Nanobody design against a Chlorellaceae Cx9C domain protein

The nanobody covered a largely helical surface of its target, an IMS import disulfide relay-system CHCH-CHCH-like Cx9C domain-containing protein from Chlorellaceae. All structures and binding effects described here were inferred by computation, and none was observed experimentally.

Target sequence: MWPFKGEKPLTEEQQARLRRKCGLMVVTLRNCLAANKTRPGTCNNLDTQVVHCYAEVLDPALAAAHEDCFTKAVNSRRDPPYTACQGQAQAMRSALAKRKLYPFADR

Starting nanobody: EVQLVESGGGLVQAGGSLRLFCAASGFTARFYPIAWLRQAPGKRREWVALIFTRGFKYYADSVKDRFTISRDNAKNTVSLQMNSLKPEDTAIYFCARDGDDGGILWGQGTQVTVSS

The predicted pose of the binder on its target:
């Protein structure tokens, strides 16, 4: 049965896609966090990119909404683009948190 | 067969520039994050740069502002432009992709040697 928290387990296909598409990004994020334990926020942009990678597999509509915003921010030459799309990023983070997949940092 | 092949390595004097190429075959590179790593003799591999499927880029602090990772989707390649090279940049450089079984798919590497 599904957990009492209302979340679904990941399918084998979803797990394989996450490993195949997002594995290097997760490792890179963990390296960033390890190197910057005393500098909060240094890895935030990388965190958002990993969140988007997971959402592409698990919540494609939310990932697409962030992608549309991100593309517009890049085309307007705003830097960094992740600060321009906080609503869409938060929606993705909330969806992953309900699945117990976010945050990525383990203490 | 899924492969990554690095090229463009060589000998260069300190302060010089070099451009590395990672040619992907058997898959479409734009759908994967692609990394450059390097390994100096007697050291473990270290991250150099990562390019995301969305074009966002991440660099190790030691190469930030000197190295640029980029994609050429038409040629199915990822490249690493290395400027202001230092002797400590001497290493075998590898490009990498996530493997289908959860490991890392590596190329065979290309040697970069920076002389003083």
């Amino acid at each position: 049965m599904w957990p009492f928290k209302g979340e679904k387990p990941l399918t084998e296909e979803q797990q394989a896609r996450l490993r195949r598409k997002c594995g290097l990004m997760v490792v890179t994020l963990r390296n960033c966090l390890a190197a910057n334990k005393t500098r909060p926020g240094t890895c935030n942009n990388l965190d958002t990119q990993v969140v988007h990678c997971y959402a592409e597999v698990l919540d494609p509509a939310l990932a697409a909404a962030h992608e549309d915003c991100f593309t517009k921010a890049v085309n307007s030459r705003r830097d960094p683009p992740y600060t321009a799309c906080q609503g869409q990023a938060q929606a993705m983070r909330s969806a992953l948190a309900k699945r117990k997949l976010y945050p990525f940092a383990d203490r | 067969e899924v492969q990554l092949v690095e090229s463009g390595g060589g000998l260069v004097q300190a302060g010089g520039s070099l451009r590395l190429f990672c040619a992907a075959s058997g898959f479409t590179a734009r759908f994967y994050p692609i990394a450059w790593l390097r390994q100096a003799p007697g050291k473990r591999r270290e991250w150099v740069a990562l390019i995301f499927t969305r074009g966002f880029k991440y660099y190790a602090d030691s190469v930030k502002d000197r190295f640029t990772i980029s994609r050429d989707n038409a040629k199915n390649t990822v490249s690493l432009q290395m400027n202001s090279l230092k002797p400590e940049d001497t290493a075998i450089y590898f490009c990498a992709r996530d493997g289908d079984d959860g490991g890392i798919l590596w190329g065979q590497g290309t040697q970069v040697t920076v002389s003083s």

Residues are numbered sequentially along each chain, without an antibody numbering scheme. At the outset, the binder's CDR1 and CDR3 lay against the target stretch from Arg20 to Met25. CDR2 reached from target Met25 and Thr28 across Asn45, Leu46 and Gln49 to His66, Glu67 and Phe70, while framework Trp47 met target Leu24 and Val27. Each variant was made from, and compared with, the best design so far, called the incumbent. Mutations always refer to the binder.

Variant 1. Y32W+A35L was predicted to be deleterious. In CDR1, Tyr32 had only grazed target Lys21, and Ala35 target Leu24. Both replacements added bulk, which may have been hard to accommodate, but the model could not place the variant reliably enough to show a cause. The starting design remained the incumbent.

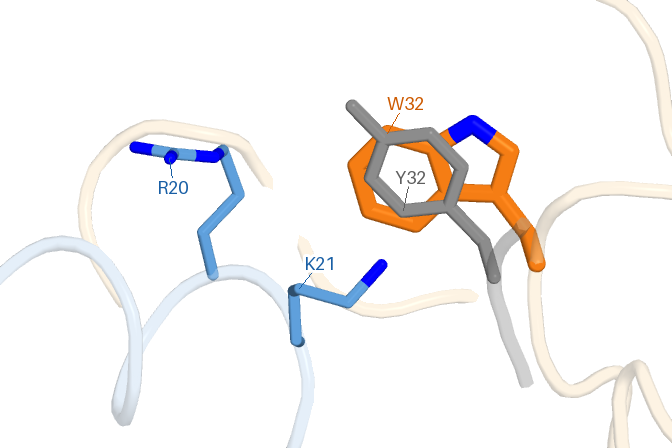
Y32W beside target Arg20 and Lys21, with the old side chain in gray, the new one in orange and target residues in blue. Dashes in these pictures mark polar contacts in a single prediction; some don't hold up in repeat predictions, and the text doesn't count them.

Variant 2. With Y58H+D98W+D100E, predicted affinity fell. Tyr58 in CDR2 had rested against target Thr28, Cys32 and Leu46. In CDR3, Asp98 had fitted against target Arg20, Gly23 and Leu24, hydrogen bonding to the backbone of the last two, while Asp100 skimmed Arg20. No dependable pose emerged. Tryptophan cannot accept hydrogen bonds as a carboxylate does, making D98W a plausible but unisolated cause.

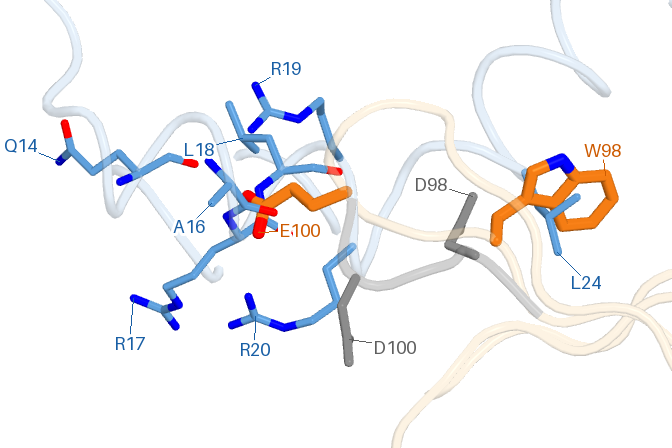
D98W and D100E near target Arg19, Arg20 and Leu24, with the variant laid onto the earlier design's pose.

Variant 3. F56L+Y58F was less likely to bind, by the model. In CDR2, Phe56 had leaned on target Asn45 and Gln49, and Tyr58 on Thr28, Cys32 and Leu46. The mutations shrank one side chain and removed a hydroxyl from the other. The resulting complex was too uncertain to explain why such conservative changes hurt, and the incumbent stayed.

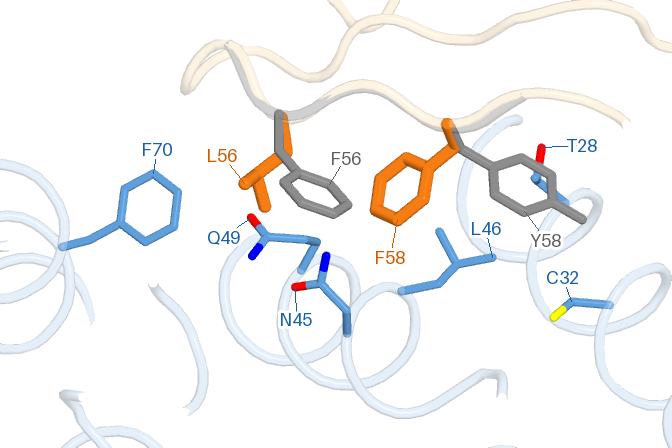
F56L and Y58F among target Thr28, Asn45, Leu46, Gln49 and Phe70, superimposed on the earlier design's pose.

Variant 4. P33A+F52L was predicted to be beneficial. In CDR1, Pro33 had pressed on target Met25, whereas Ala33 only brushed Leu24. In CDR2, Leu52 kept the contacts of Phe52 with target Met25 and Gln49 but lost Leu46. Binder Trp47 moved from target Leu24 and Val27 to Thr28, forming a hydrogen bond there. Binder Ala35 settled against target Leu24, and binder Tyr58 left target Cys32. The smaller side chains may have let the nanobody seat itself differently, and the variant became the incumbent.

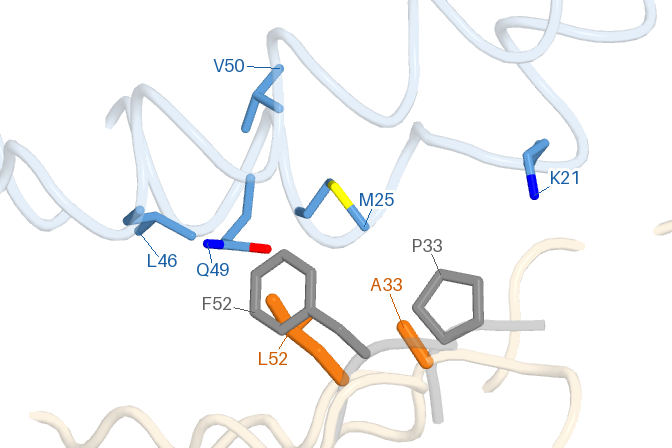
P33A and F52L with target Lys21, Met25, Leu46, Gln49 and Val50.

Variant 5. L52F+A96P+R97K lowered predicted affinity sharply. Leu52 had contacted target Met25 and Gln49, while Ala96 and Arg97, at the base of CDR3, made only glancing contact with target Leu24. The model found no convincing placement. Restoring phenylalanine may have undone the new fit, but proline, which lacks a backbone NH, could equally have disturbed the strand leading into CDR3.

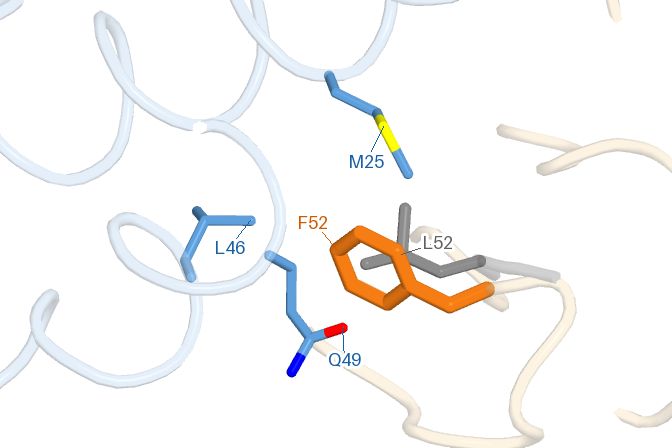
L52F facing target Met25, Leu46 and Gln49.

Variant 6. F56L+Y58F, this time on the incumbent carrying Ala33 and Leu52, was predicted to be strongly beneficial. Leu56 kept target Gln49 and Phe70, and exchanged Asn45 for Tyr82. Phe58 gave up target Thr28 and the tyrosine's hydrogen bond to Asn45, and lay against Asn45, Leu46, Gln49 and Tyr82. Binder Trp47 lost its hydrogen bond to target Thr28. Nonpolar contact with the target loop bearing Tyr82 apparently outweighed the lost bonds. The same pair had been unfavorable in variant 3, so its value depended on the earlier mutations. This became the incumbent.

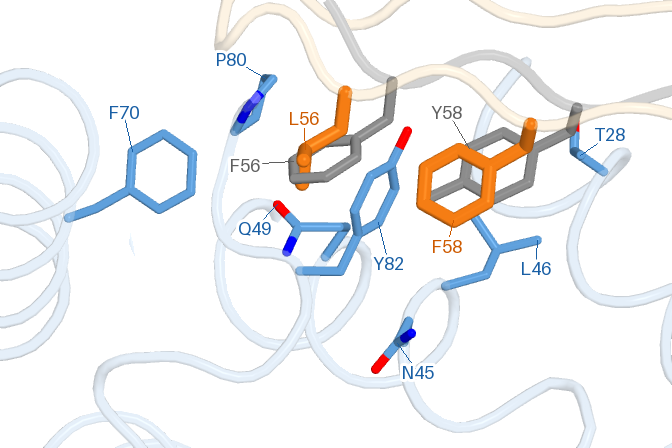
F56L and Y58F surrounded by target Asn45, Leu46, Gln49, Phe70 and Tyr82.

Variant 7. R54N+D98Y was much less likely to bind, by the model. Arg54 in CDR2 had formed a salt bridge with target Glu67, hydrogen bonded to Gln49 and His66, and lain along His52 and Phe70. Asparagine lacks both the charge and the reach for that role, and tyrosine removed the carboxylate of Asp98 near the backbone of target Gly23 and Leu24. With both sites changed and no trustworthy pose, their shares could not be separated.

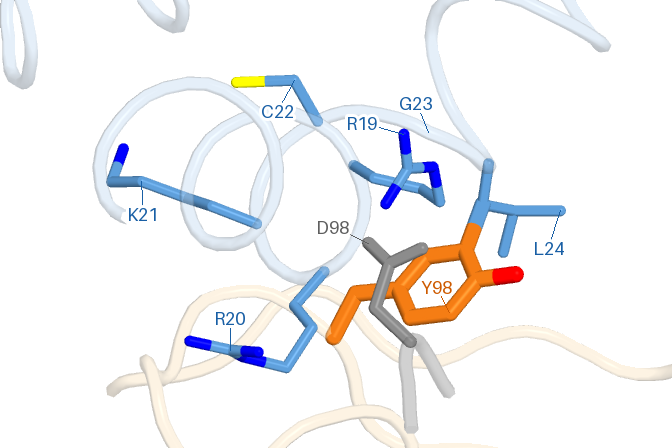
D98Y beside the target stretch from Arg19 to Leu24.

Variant 8. Predicted affinity fell steeply with L56Y+I104L. Leu56 had nestled against target Gln49, Phe70 and Tyr82, but Tyr56 only skirted Asn45, Pro80 and Pro81. Binder Arg54 also lost its hydrogen bond to target His66. In CDR3, Leu104 met target Leu24 as isoleucine had. The contacts therefore pointed toward position 56, where a larger, hydroxyl-bearing ring seemed to fit poorly.

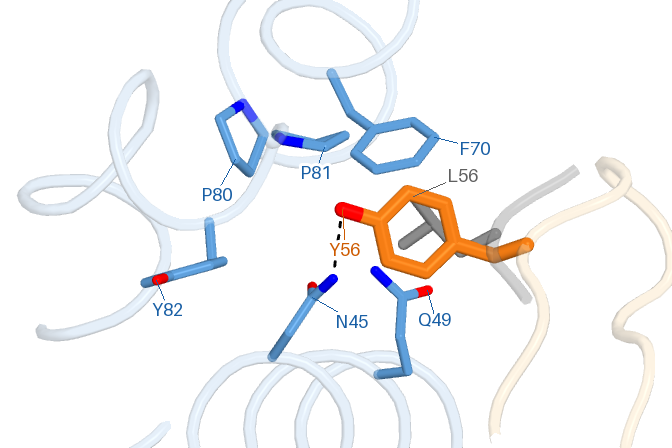
L56Y near target Asn45, Gln49, Phe70 and the loop from Pro80 to Tyr82.

Variant 9. G99R+G102F+I104W was predicted to be strongly deleterious. In CDR3, Gly99 had lightly touched target Arg20, Gly102 had skimmed Arg19 and Arg20, and Ile104 had rested on Leu24. The variant could not be positioned with confidence. Lost glycine flexibility, added bulk and a positive charge near the target's arginines were all possible causes.

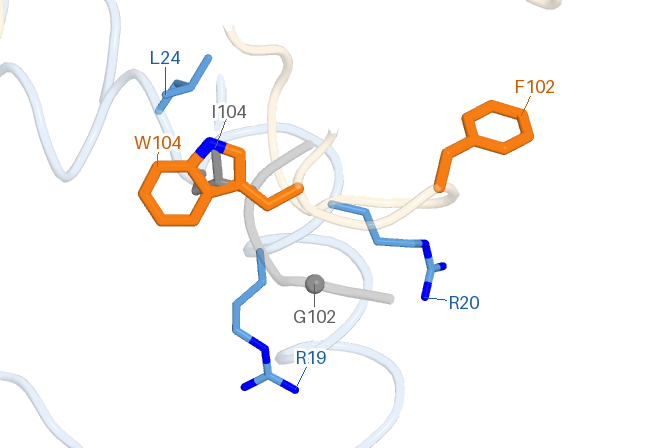
G102F and I104W near target Arg19, Arg20 and Leu24, overlaid on the earlier design's pose.

Variant 10. L50N+R54T+K57V brought a large fall in predicted affinity. In CDR2, Leu50 had covered target Met25 and Thr28, and the backbone of Lys57 had hydrogen bonded to target Tyr82. No reliable complex resulted. Valine could in principle keep a backbone bond, so suspicion fell more on the polar residue at 50 and on threonine's inability to replace the Arg54 salt bridge to target Glu67.

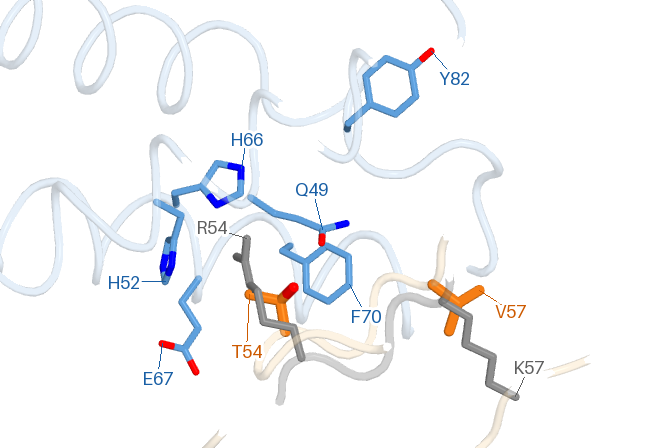
R54T and K57V with target Gln49, His52, His66, Glu67, Phe70 and Tyr82.

Variant 11. By the model, R54Y+D98S was far less likely to bind. Tyrosine offered a ring for target His52 and Phe70 but no charge for Glu67. Serine was shorter than Asp98 and uncharged, probably a poorer partner for the backbone of target Gly23 and Leu24. The pose was unresolved, leaving both explanations tentative.

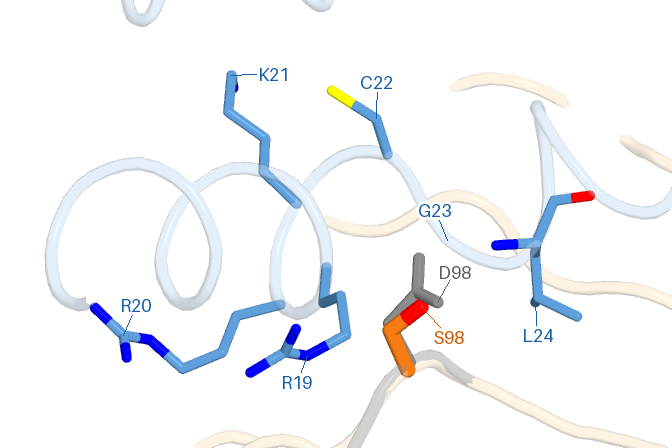
D98S beside target Arg19 through Leu24, with the variant placed on the earlier design's pose.

Variant 12. R97F+D98N was predicted to be highly deleterious. Phe97 grazed target Leu24 as arginine had. Asn98 still contacted Leu24 and bonded to its backbone, but its hydrogen bonding shifted from Gly23 to the Arg20 backbone, and it no longer fitted closely against either. Binder Trp47 gained target Cys32. Since asparagine nearly matches aspartate in shape, the result suggested that the charge mattered, although Phe97 could also have altered the loop.

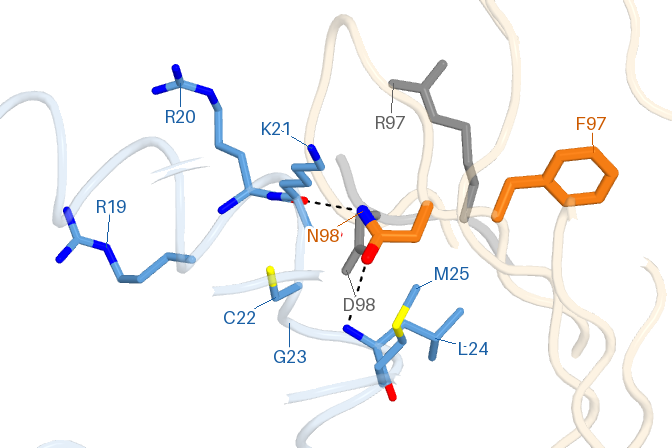
R97F and D98N along the target segment from Arg19 to Met25.

Variant 13. With F58Q+R97S, predicted affinity dropped greatly. Gln58 hydrogen bonded to target Asn45 and kept Leu46, but lost the phenyl ring's contacts with Gln49 and Tyr82. Ser97 remained marginal at target Leu24. Binder Arg54 came away from target His52, His66 and Phe70, and new contacts from binder Tyr32 to target Lys21 and from binder Trp47 to target Cys32 and Leu46 did not compensate. The ring at 58 may have helped hold the rest of CDR2 in place.

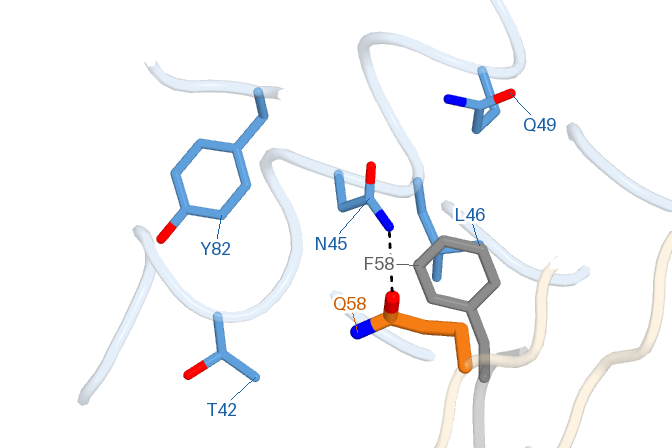
F58Q among target Thr42, Asn45, Leu46, Gln49 and Tyr82.

Variant 14. R54Y+D98W made binding far less likely in the model, which settled on no clear pose. Neutral aromatics replaced both the arginine paired with target Glu67 and the aspartate at target Gly23 and Leu24. As variant 11 had also suggested, a ring at 54 with an uncharged residue at 98 seemed a poor substitute for those polar interactions.

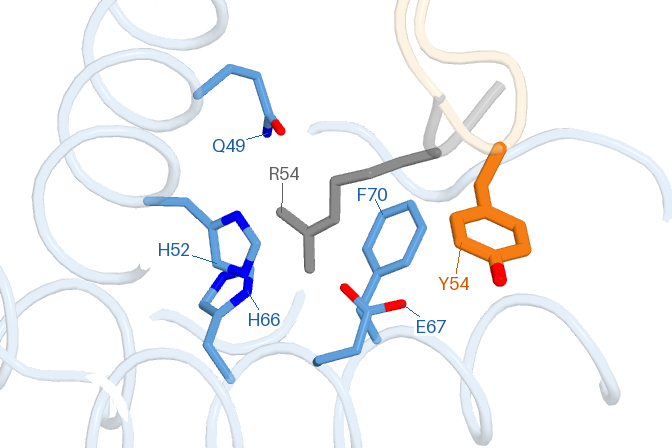
R54Y facing target Gln49, His52, His66, Glu67 and Phe70, shown on the earlier design's pose.

Variant 15. L56Q+K57R+A96F was predicted to be severely deleterious. Glutamine put a polar amide where Leu56 had met target Gln49, Phe70 and Tyr82. Arg57 preserved the charge of a residue that bonded to Tyr82 through its backbone, and Phe96 added bulk where alanine had scarcely reached target Leu24. The binding mode was uncertain, with the changes at 56 and 96 the likelier causes.

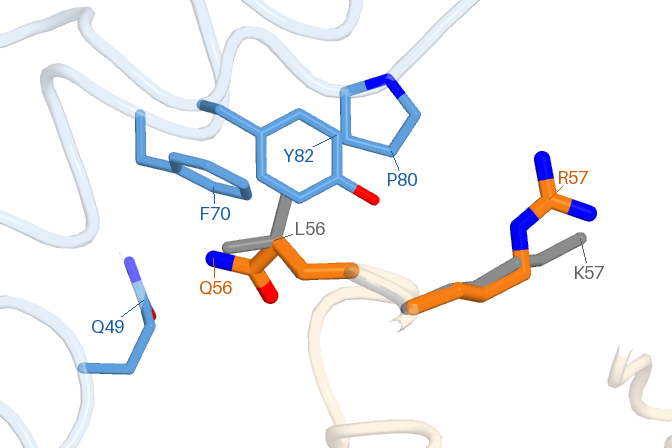
L56Q and K57R near target Gln49, Phe70, Pro80 and Tyr82, aligned to the earlier design's pose.

Variant 16. With A33P+K57I+G103N, predicted affinity rose. The restored Pro33 lightly touched target Leu24 and Met25, where alanine had reached only Leu24. Ile57 retained the backbone hydrogen bond to target Tyr82, and position 103 in CDR3 made no steady contact before or after. Framework Asp61 gained a hydrogen bond to target Asn36. These contacts did not reveal which mutation helped, though proline and a branched side chain might have steadied their loops. All three were carried into the new incumbent.

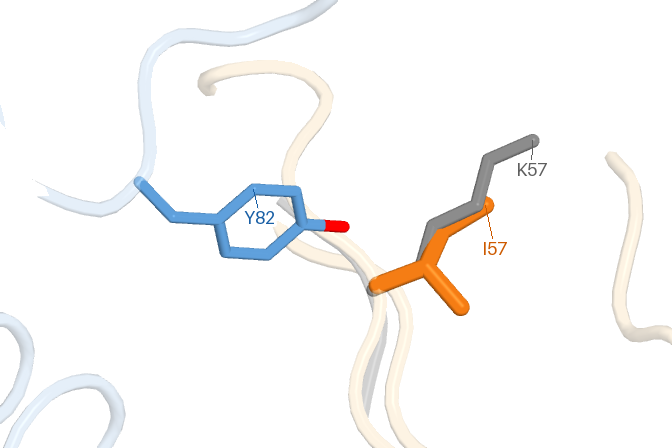
K57I next to target Tyr82.

Variant 17. F58D+D98N was much less likely to bind, by the model. A short, charged aspartate replaced the ring lying against target Asn45, Leu46, Gln49 and Tyr82, while Asn98 removed the charge near target Gly23 and Leu24. No credible pose was obtained, but the result was consistent with variants 12 and 13.

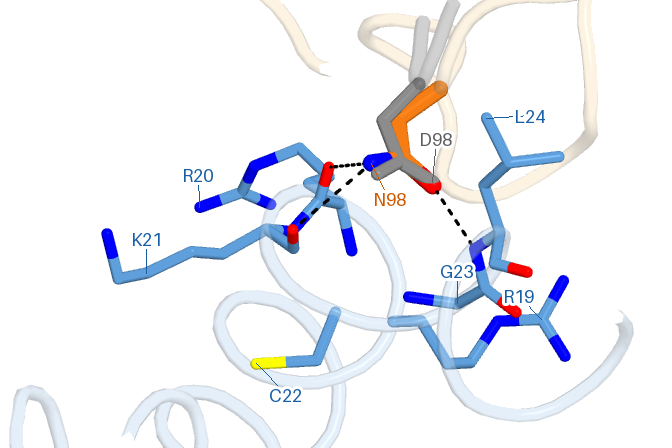
D98N alongside target residues Arg19 to Leu24.

Variant 18. Predicted affinity fell heavily with P33L+L56N. Pro33 had been at the fringe of target Leu24 and Met25, and Leu56 had lain against target Gln49, Phe70, Pro80 and Tyr82. The variant's placement was unreliable. Asparagine probably suited that largely nonpolar patch poorly, though leucine at 33 may also have crowded the interface.

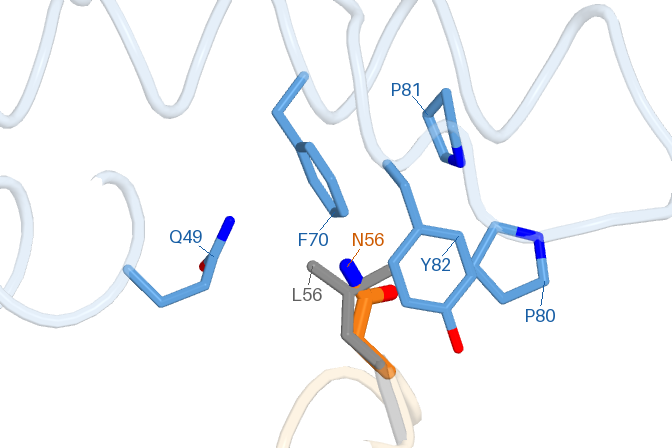
L56N near target Gln49, Phe70, Pro80, Pro81 and Tyr82, set onto the earlier design's pose.

Variant 19. L50V+F58M was predicted to be strongly deleterious, and the incumbent was kept. Valine shortened the side chain resting on target Thr28, and flexible methionine replaced the flat ring against target Asn45, Leu46, Gln49 and Tyr82. No firm pose emerged. Both replacements were nonpolar, which suggested that shape mattered at one or both positions.

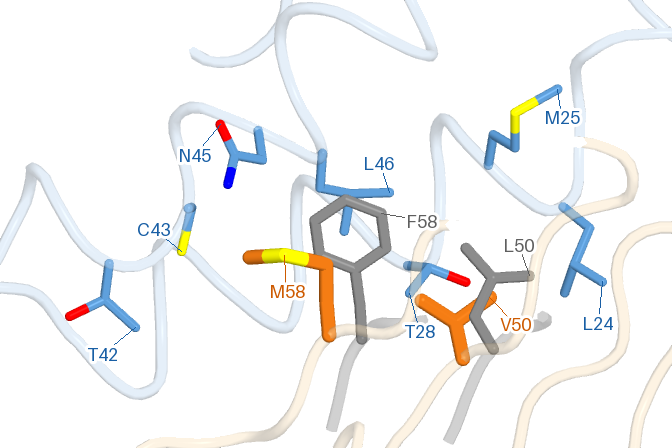
L50V and F58M with target Leu24, Met25, Thr28, Asn45 and Leu46.

The best design overall was variant 16, which differed from the start by F52L+F56L+K57I+Y58F+G103N. It was far more likely to bind than the starting nanobody, by the model, and its interface was predicted with confidence.

Final nanobody: EVQLVESGGGLVQAGGSLRLFCAASGFTARFYPIAWLRQAPGKRREWVALILTRGLIFYADSVKDRFTISRDNAKNTVSLQMNSLKPEDTAIYFCARDGDDGNILWGQGTQVTVSS

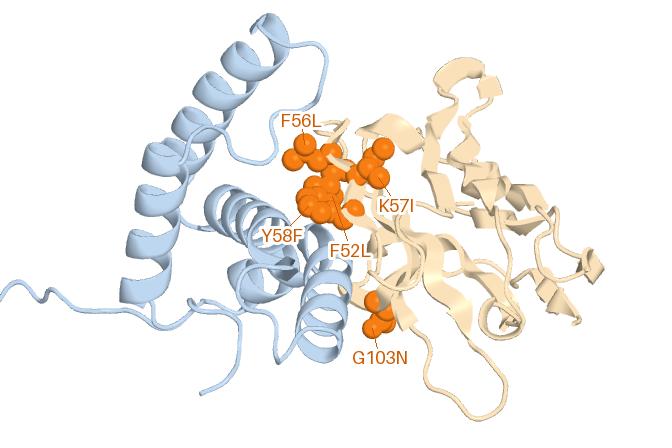
The whole final complex, with the target in pale blue, the binder in pale orange and the side chains that differ from the start as orange spheres.

The predictions favored a closely fitted, nonpolar CDR2 surface supported by two charged residues. Binder Leu50 covered target Thr28, and binder Leu52 met target Met25 and Gln49. Binder Leu56 and Phe58 together spanned target Asn45, Leu46, Gln49, Phe70, Pro80 and Tyr82, a pairing that helped only after P33A+F52L and persisted when Pro33 returned. Position 57 bonded to target Tyr82 through its backbone, with either lysine or isoleucine.

For the charged positions, the predictions favored a long, positive arginine at binder 54 for target Glu67, Gln49 and His66, and a small, negative aspartate at binder 98 for the backbone of target Gly23 and Leu24. Every variant that replaced either fared worse, though always with other mutations present. Further support came from binder Ala35 and Ile104 on target Leu24, binder Trp47 on target Thr28, Asn31 and Cys32, and binder Asp61 at target Asn36.

With the same caution about combined mutations, the predictions favored avoiding polar side chains at 50, 56 and 58, tyrosine at 56, loss of the ring at 58, and added bulk in CDR1 or CDR3 near the target stretch from Arg19 to Leu24.